# Reading a nanobody interface, one mutation at a time

The target is a 3D domain-containing protein from Verrucomicrobiota, possibly one domain of a longer sequence.

Target sequence: MKLRVARLVTCATLSILFVGCAGRSLPEYEDPLPRSQFMVVRTTAYTHTESDHRPYRNSSAAGTTLDSGPVRSAAADWARWPAGTIFLILATGRLYQVDDYGWALSGRNTIDLYCPSSAEMNDWGVRRVTIQILKWGDPWKSYRILRPRREYAHVRRMLDEIHNFY

Starting nanobody, numbered sequentially along the chain: QVQLVESGGGLVRTGGSLRLSCAASGSTLADLLFKWYRQAPGLQREWIATINPLNSKVYASSVEGRFTGSRENEETVYLYLNNLEPEDTAVYYCEVIDLDTLRSYWGQGTQVTVSS

A model of the two together, with the target as the first chain:
């Protein structure tokens, strides 16, 4: 009598693992952080030489140039940190403007920090930092920029959240 | 066009104190963020303090507890240097960032010399 029926239960467990690892269309949703002037956030780093940035070399989704000057570019979920948000990382004294977004950032409390070189990017790694919000971006400017791209699931999630939050 | 003038540098003995000032002029800027840097001979410029328009202050670990920033008004900040050591000898620079334009402006620096 068929030992293969017990293997079918194992296949169902693999389906759960598949859904947990790669099967979802969007990253796992995190509850938004409470809106505050000071926040502890998860940060990652990116640079213009990464292959996933190649089509938009030195250009952000907001149409600004990725910049390593006195205020650097950052990418985030625009419902959480609207485009134009300016923040300070307390540990480094460095300023950022949110001017980009991405699939992996939608629904997440992660900010992706522009670094001018791969060496700086790799040295940063993934870390939690305290940020201070100096100016909040305009959520309705963010909405206007995002709305033409609503065919993408990650953009629709941000658009819906902007309506719910603001 | 914003212009910056740093002042208050000088010669002081170990354990002494100085007050540096940074004054911005030439604009009716409301949202100015001030940063202090120093550069010792042969070294890279070091960030040491940030004073934002919300009057919050952030310090590099190398100076925390000894240096204190304050904002007198929208266009003028101070940096109080206490318990100075010979290693604090440097040219101290002020940078102002206009948070509306995201442009920055630099002063010419003020020399601080700490003798033993």
């Amino acid at each position: 009598m068929k030992l293969r029926v017990a293997r079918l239960v194992t296949c169902a467990t693999l389906s759960i693992l598949f859904v947990g690892c790669a099967g979802r269309s969007l990253p796992e949703y995190e509850d938004p952080l409470p809106r505050s002037q000071f926040m502890v956030v998860r940060t990652t780093a990116y640079t213009h030489t990464e292959s996933d940035h190649r089509p938009y070399r030195n250009s952000s989704a907001a149409g600004t140039t990725l910049d390593s000057g006195p205020v650097r570019s950052a990418a985030a979920d625009w419902a959480r940190w609207p485009a134009g948000t300016i923040f300070l990382i307390l540990a480094t004294g460095r300023l950022y403007q949110v001017d980009d977004y991405g699939w992996a950032l939608s629904g997440r409390n992660t900010i992706d920090l522009y670094c001018p070189s791969s060496a700086e990017m790799n040295d940063w790694g993934v870390r939690r930092v305290t940020i201070q919000i100096l100016k909040w971006g305009d959520p309705w400017k963010s909405y206007r920029i995002l709305r033409p791209r609503r065919e993408y699931a990650h953009v629709r999630r941000m658009l819906d959240e902007i309506h719910n939050f603001y | 066009q914003v212009q910056l003038v740093e002042s208050g540098g000088g010669l002081v003995r170990t354990g002494g104190s100085l007050r540096l000032s940074c004054a911005a002029s030439g604009s009716t800027l409301a949202d100015l963020l001030f940063k202090w840097y120093r550069q010792a001979p042969g070294l890279q410029r070091e960030w040491i303090a940030t004073i934002n328009p919300l009057n919050s202050k952030v310090y590099a670990s190398s100076v925390e507890g000894r240096f204190t920033g304050s904002r007198e008004n929208e266009e003028t900040v101070y940096l109080y240097l206490n318990n100075l050591e010979p290693e604090d000898t440097a040219v101290y620079y002020c940078e102002v960032i206009d948070l509306d334009t995201l442009r920055s402006y630099w002063g010419q620096g003020t020399q601080v010399t700490v003798s033993s």

The structures and rankings here are computed rather than measured, so experiments could show different effects on binding.

## Candidate 1: S56Q

In CDR2 of the nanobody, S56 makes a hydrogen bond to the target's Q132. The mutation S56Q puts a longer side chain there, still polar and still able to hydrogen bond. Does the extra length help or hurt?

Prediction: S56Q ranks far worse than the starting design, which stays the current lead. The model cannot settle on a trustworthy placement for this candidate, so its new contacts are unknown. Since glutamine keeps the polar character, the likelier problem is its size: the space near Q132 may suit a short side chain.

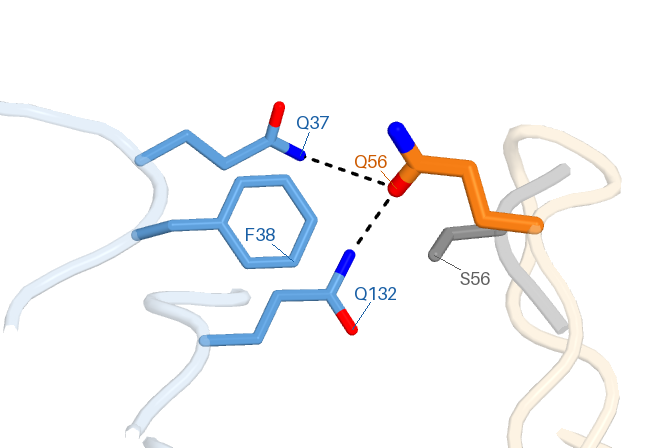
Close-up of S56Q beside the target's Q37, F38 and Q132, with the old side chain in gray, the new one in orange and the target's residues in blue. Only one of the repeated predictions is pictured each time, with dashes for its possible hydrogen bonds; only those that persist from model to model count as bonds in the text.

## Candidate 2: L33N

L33, in CDR1, rests against the target's L95, one greasy side chain on another. L33N is similar in size but swaps the hydrocarbon for a polar amide. How much does that matter?

Prediction: a great deal, as the candidate ranks far worse and the current lead is unchanged. Again the model gives no reliable placement, so there are no new contacts to read. A plausible reason is polarity: asparagine gives up water to sit against leucine and gets little back.

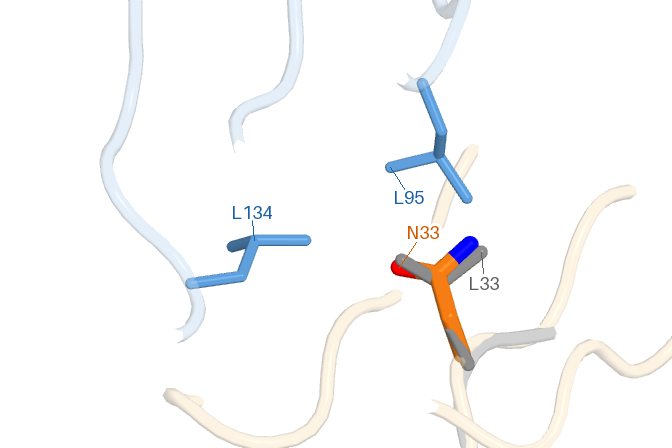
Close-up of L33N with the target's L95 and L134.

## Candidate 3: L99A

L99 sits in CDR3 and touches the target's L134. L99A stays nonpolar but trims most of the side chain away. Is being nonpolar enough?

Prediction: apparently not. L99A ranks far worse, and the starting design remains the current lead. The pose is too uncertain to show what A99 does, but alanine's small side chain offers much less surface to cover L134, which probably costs the nanobody hydrophobic contact.

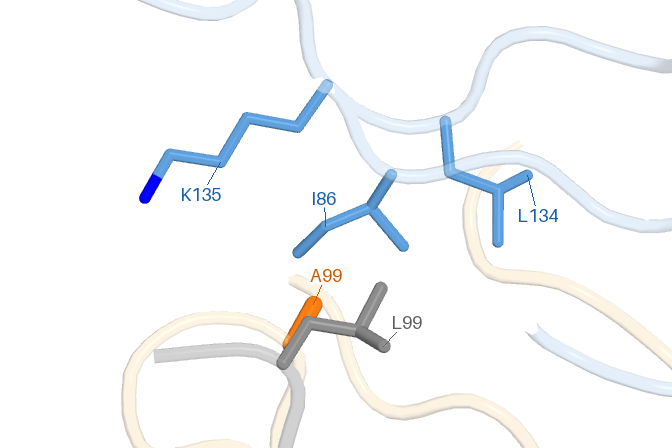
Close-up of L99A with the target's I86, L134 and K135.

## Candidate 4: T50L and I97F

Two mutations arrive together. T50, in CDR2, touches the target's L88, and T50L makes it larger and fully greasy. I97, in CDR3, lies against P70 and L95 of the target, and I97F replaces it with a bulkier aromatic ring. Can this interface take more hydrophobic bulk at two places?

Prediction: the pair ranks far worse, and the current lead stands. Neither new side chain has a dependable position in the model. Both mutations add bulk, so crowding is a reasonable guess, but the candidate cannot say whether one of them or both are to blame.

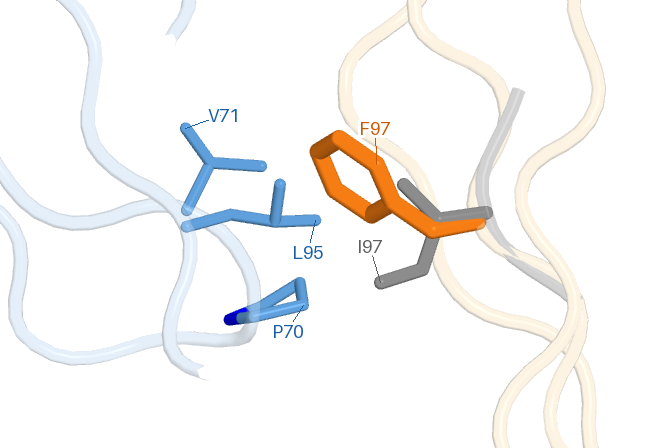
Close-up of I97F, laid onto the earlier design's pose, with the target's P70, V71 and L95.

## Candidate 5: L54F and I97H

L54, in CDR2, packs against the target's L134, and L54F exchanges it for an aromatic ring. At the same time I97H puts a polar ring where isoleucine meets P70 and L95. What becomes of the two hydrophobic contacts?

Prediction: this double mutant also ranks far worse and is set aside. No confident arrangement emerges for F54 or H97. Histidine's polarity is a poor match for proline and leucine, which may explain part of the loss, though the share due to L54F cannot be separated out.

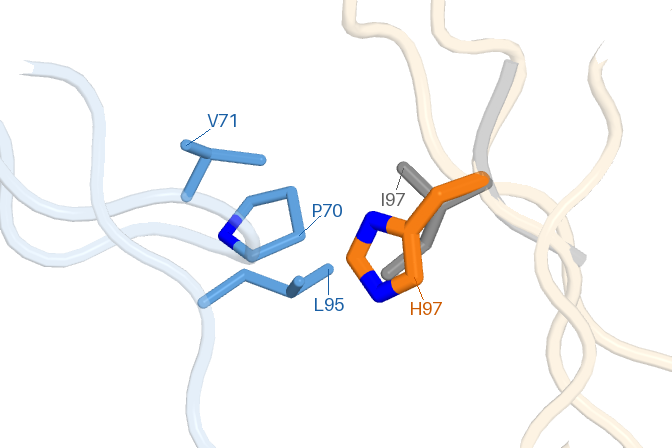
Close-up of I97H, laid onto the earlier design's pose, with the target's P70, V71 and L95.

## Candidate 6: V58R and I97F

V58, in CDR2, contacts the target's L90. V58R replaces this compact greasy residue with a long, positively charged one, while I97F again brings a ring to the position facing P70 and L95. Would a charge be tolerated beside L90?

Prediction: the combination ranks far worse, leaving the current lead as it was. The modelled position of the nanobody is not reliable enough to list contacts for R58 or F97. Arginine's charge gains nothing from a leucine, so V58R may well contribute, but I97F came with it and the two effects remain tangled.

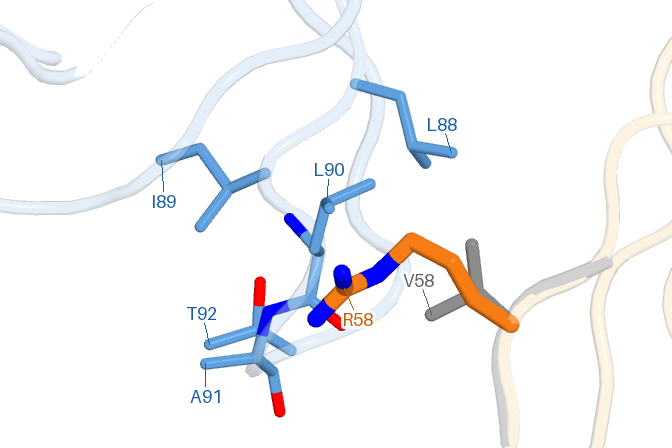
Close-up of V58R, laid onto the earlier design's pose, with the target's L88, I89, L90, A91 and T92.

## Candidate 7: N52F and L99F

N52, in CDR2, does two jobs: it hydrogen bonds to the target's Q132 and packs against L134. L99, in CDR3, touches L134 as well. N52F and L99F place aromatic rings at both positions. Does L134 welcome the added surface?

Prediction: the candidate ranks far worse, so neither mutation is kept. The model finds no secure placement for either ring. Two large side chains converging on one leucine may simply be too much, and phenylalanine also cannot replace the hydrogen bond from N52. Which mutation does more harm is unresolved.

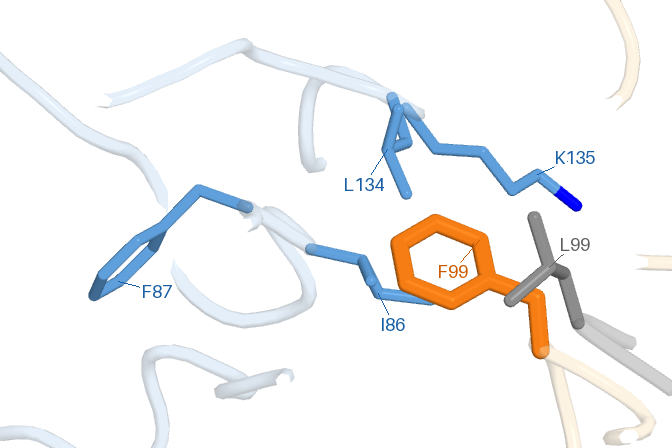
Close-up of L99F, laid onto the earlier design's pose, with the target's I86, F87, L134 and K135.

## Candidate 8: T50S

Back to T50 in CDR2, the neighbor of the target's L88, this time changed alone. T50S keeps the hydroxyl group and removes one methyl group. Is so small a trim noticeable?

Prediction: yes, and strongly. T50S ranks far worse, and the starting design is still the current lead. With no confident pose to inspect, the reason must be inferred: the lost methyl is the part of threonine best suited to a greasy neighbor such as L88. The size of the drop is still surprising for so small a change.

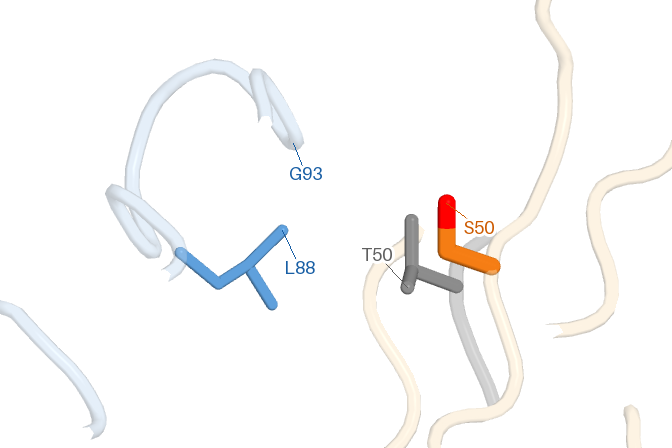
Close-up of T50S with the target's L88 and G93.

## Candidate 9: S104R

S104, near the end of CDR3, lies against the target's P70. S104R substitutes a much longer side chain carrying a positive charge. Does the added reach find something useful?

Prediction: S104R ranks worse, though the drop is smaller than those before it, and the current lead stays put. Where R104 goes is unclear in the model. Proline offers nothing to pair with a positive charge, so bulk and charge together are the probable cost.

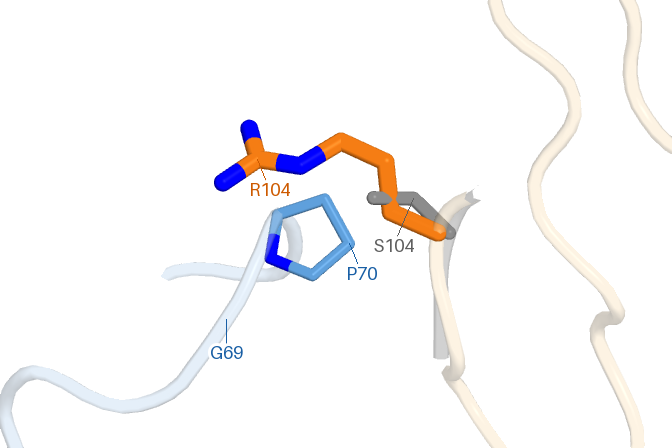
Close-up of S104R with the target's G69 and P70.

## Candidate 10: S104G

The same CDR3 position now goes the other way. S104G removes the side chain altogether, and with it most of what could touch the target's P70. Is that contact worth having?

Prediction: S104G ranks better and becomes the current lead, so G104 is carried forward. Its contact with P70 shrinks to almost nothing, so the gain does not come from added contact here. Perhaps the tight spot by P70 favors the smallest residue, which would also fit the poor result for arginine.

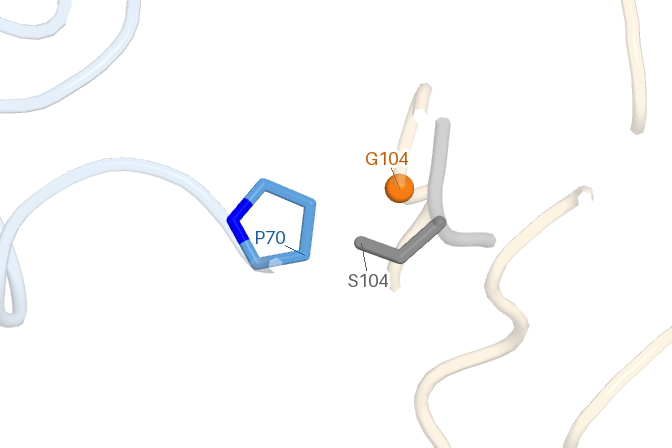
Close-up of S104G with the target's P70.

## Candidate 11: L33V

L33 in CDR1 still packs against the target's L95. L33V keeps the side chain greasy but makes it slightly smaller. Does the position need leucine itself, or only something hydrophobic?

Prediction: L33V ranks better, and the current lead now carries V33 as well as G104. V33 still packs on L95. Elsewhere, the side chain of T50 gains a hydrogen bond to the backbone of the target's G93, and L99 now touches I86 too. A slightly smaller residue may let its neighbors settle closer, while asparagine's failure here suggests that the position must stay nonpolar.

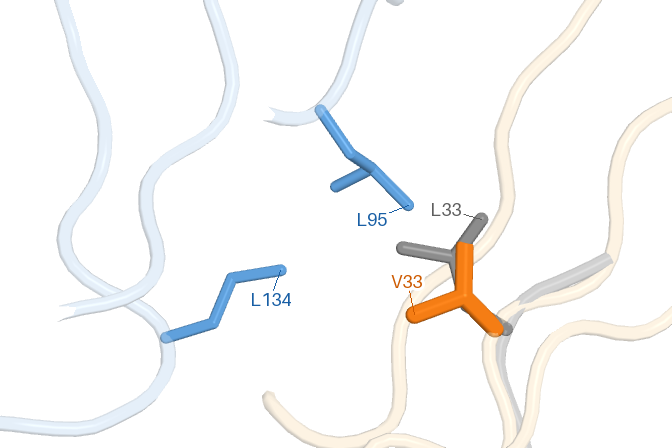
Close-up of L33V with the target's L95 and L134.

## Candidate 12: K35Y

K35, in CDR1, uses its side chain to hydrogen bond to the backbone of the target's G93. K35Y trades the flexible, charged chain for a large aromatic ring that can also hydrogen bond. Is it a fair substitute?

Prediction: K35Y ranks far worse, and the current lead is retained. Yet the modelled contacts look richer: Y35 hydrogen bonds to the backbone of both G93 and L95 and packs against both residues. The contacts therefore do not explain the result. One possibility is that the position benefits from lysine's positive charge, which tyrosine lacks.

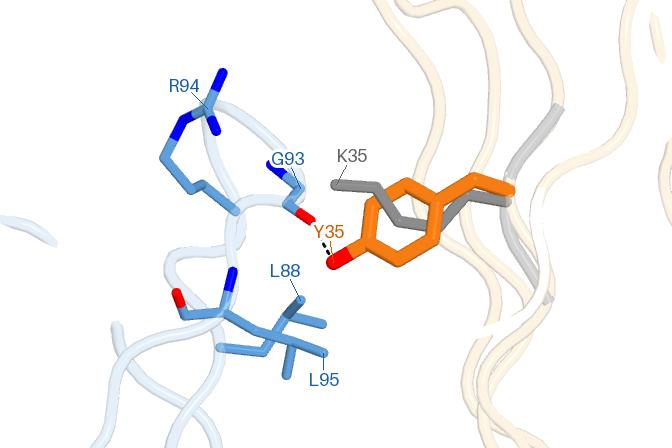
Close-up of K35Y with the target's L88, G93, R94 and L95.

## Candidate 13: L102Y

In the current lead, L102 of CDR3 packs against the target's V71 and I86. L102Y introduces a larger ring with a polar hydroxyl group. Could it keep the greasy contacts and add a polar one?

Prediction: it does just that in the model, and still ranks far worse. Y102 touches V71, I86 and Q97 and hydrogen bonds to Q97, while the nanobody's D31 forms a new salt bridge with the target's K135. Nothing in this list accounts for the drop. Tyrosine's extra bulk may carry a cost that contacts do not show. L102 stays.

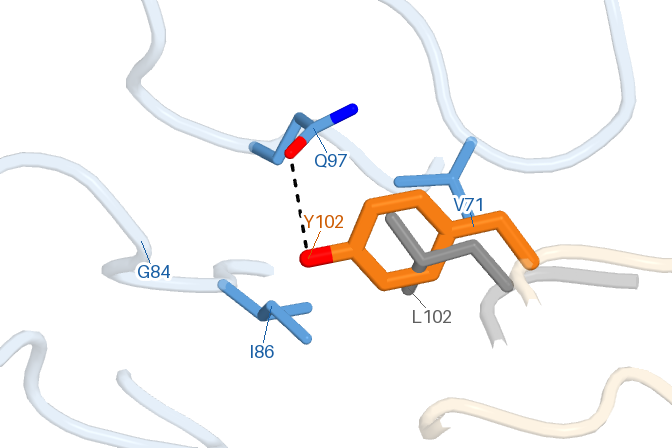
Close-up of L102Y with the target's V71, G84, I86 and Q97.

## Candidate 14: K35I

K35, whose side chain reaches the backbone of the target's G93, is changed again. K35I offers a greasy, uncharged side chain that cannot hydrogen bond. Might the nearby L95 reward it?

Prediction: no, K35I ranks far worse and the current lead holds. The bond to G93 disappears, and I35 makes only a faint contact with L95. L102 picks up a contact with Q97, evidently too little to compensate. Losing both the hydrogen bond and the charge is the likely reason, and the lost charge is what this mutation shares with K35Y.

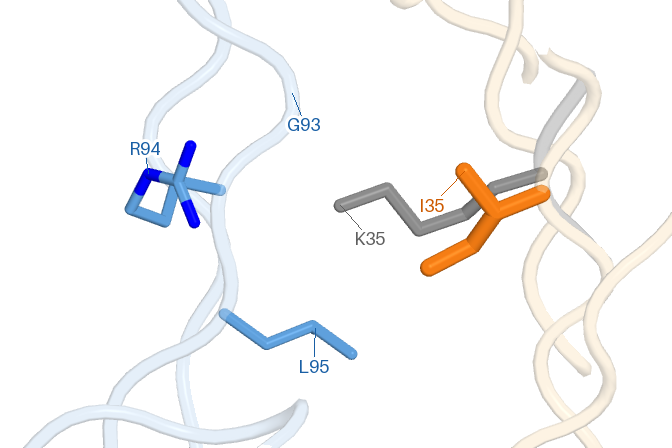
Close-up of K35I with the target's G93, R94 and L95.

## Candidate 15: A30N and N52T

A30, in CDR1, has no steady contact with the target. N52, in CDR2, hydrogen bonds to the target's Q132 and packs on L134. The paired mutations are A30N, which adds a polar side chain, and N52T, which puts in a smaller, partly greasy one. Can the nanobody afford to disturb N52?

Prediction: the pair ranks better and becomes the current lead. T52 still packs on L134 but gives up the hydrogen bond to Q132, and N30 gains no steady contact. Threonine's methyl group may suit L134 better than an amide does, but the two mutations were not tested apart, so the credit stays shared.

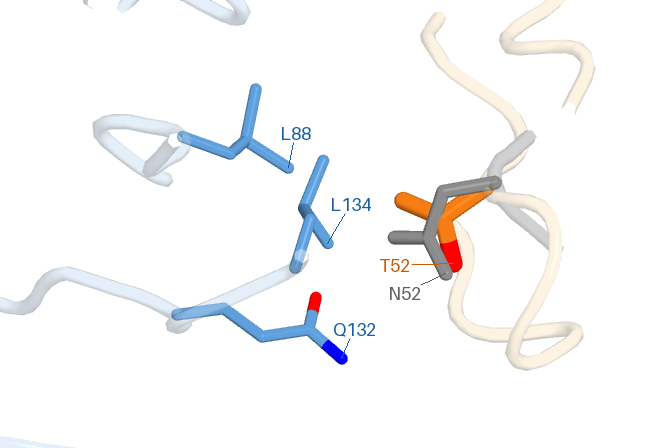
Close-up of N52T with the target's L88, Q132 and L134.

## The final design

The last candidate is the overall best. It differs from the start by A30N, L33V, N52T and S104G, and it ranks far better, with a confidently predicted interface.

Final nanobody: QVQLVESGGGLVRTGGSLRLSCAASGSTLNDLVFKWYRQAPGLQREWIATITPLNSKVYASSVEGRFTGSRENEETVYLYLNNLEPEDTAVYYCEVIDLDTLRGYWGQGTQVTVSS

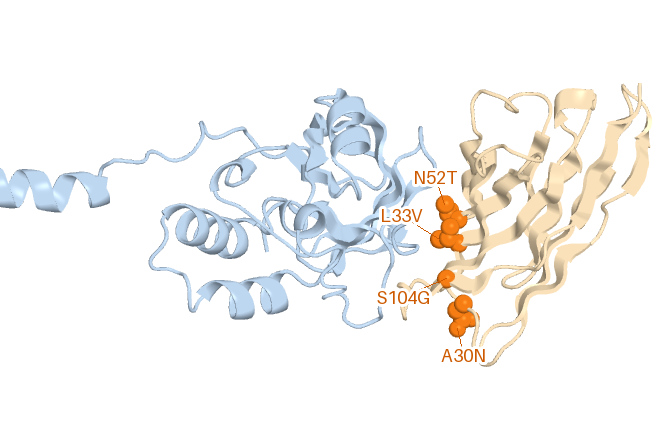
The whole final complex, with the target in pale blue, the binder in pale orange and the side chains that differ from the start as orange spheres.

## What this target wants from a binder

The predictions favor a mostly greasy interface with a few well-placed polar contacts. V33 and I97 cover the target's L95, with I97 also on P70. L99, L54 and T52 gather around L134, V58 meets L90, and L102 meets V71. These positions call for nonpolar or partly nonpolar side chains of moderate size. At 33, valine is favored over leucine and asparagine does badly. At 99, alanine appears too small, while phenylalanine did poorly only alongside N52F. Position 102 favors leucine over tyrosine, despite tyrosine's extra contacts.

The polar positions look equally particular. K35 reaches the backbone of G93, and both uncharged replacements rank far worse, so lysine is the choice to keep. S56 bonds to Q132 and is best left short. T50 touches L88 and bonds to the backbone of G93; serine fares badly there, as does leucine in a pair. D100 forms a salt bridge with K135, and W47 packs on T92 and G93; neither was varied, so their importance is only presumed.

Near P70, position 104 favors glycine over serine, and serine over arginine. The things to avoid are polar groups facing L95, large side chains in tight places, and judging a mutation by its number of contacts alone. Doubt remains wherever mutations traveled together: the changes at 54, 58 and 97 were never tested singly, and the benefit of A30N with N52T belongs to the pair.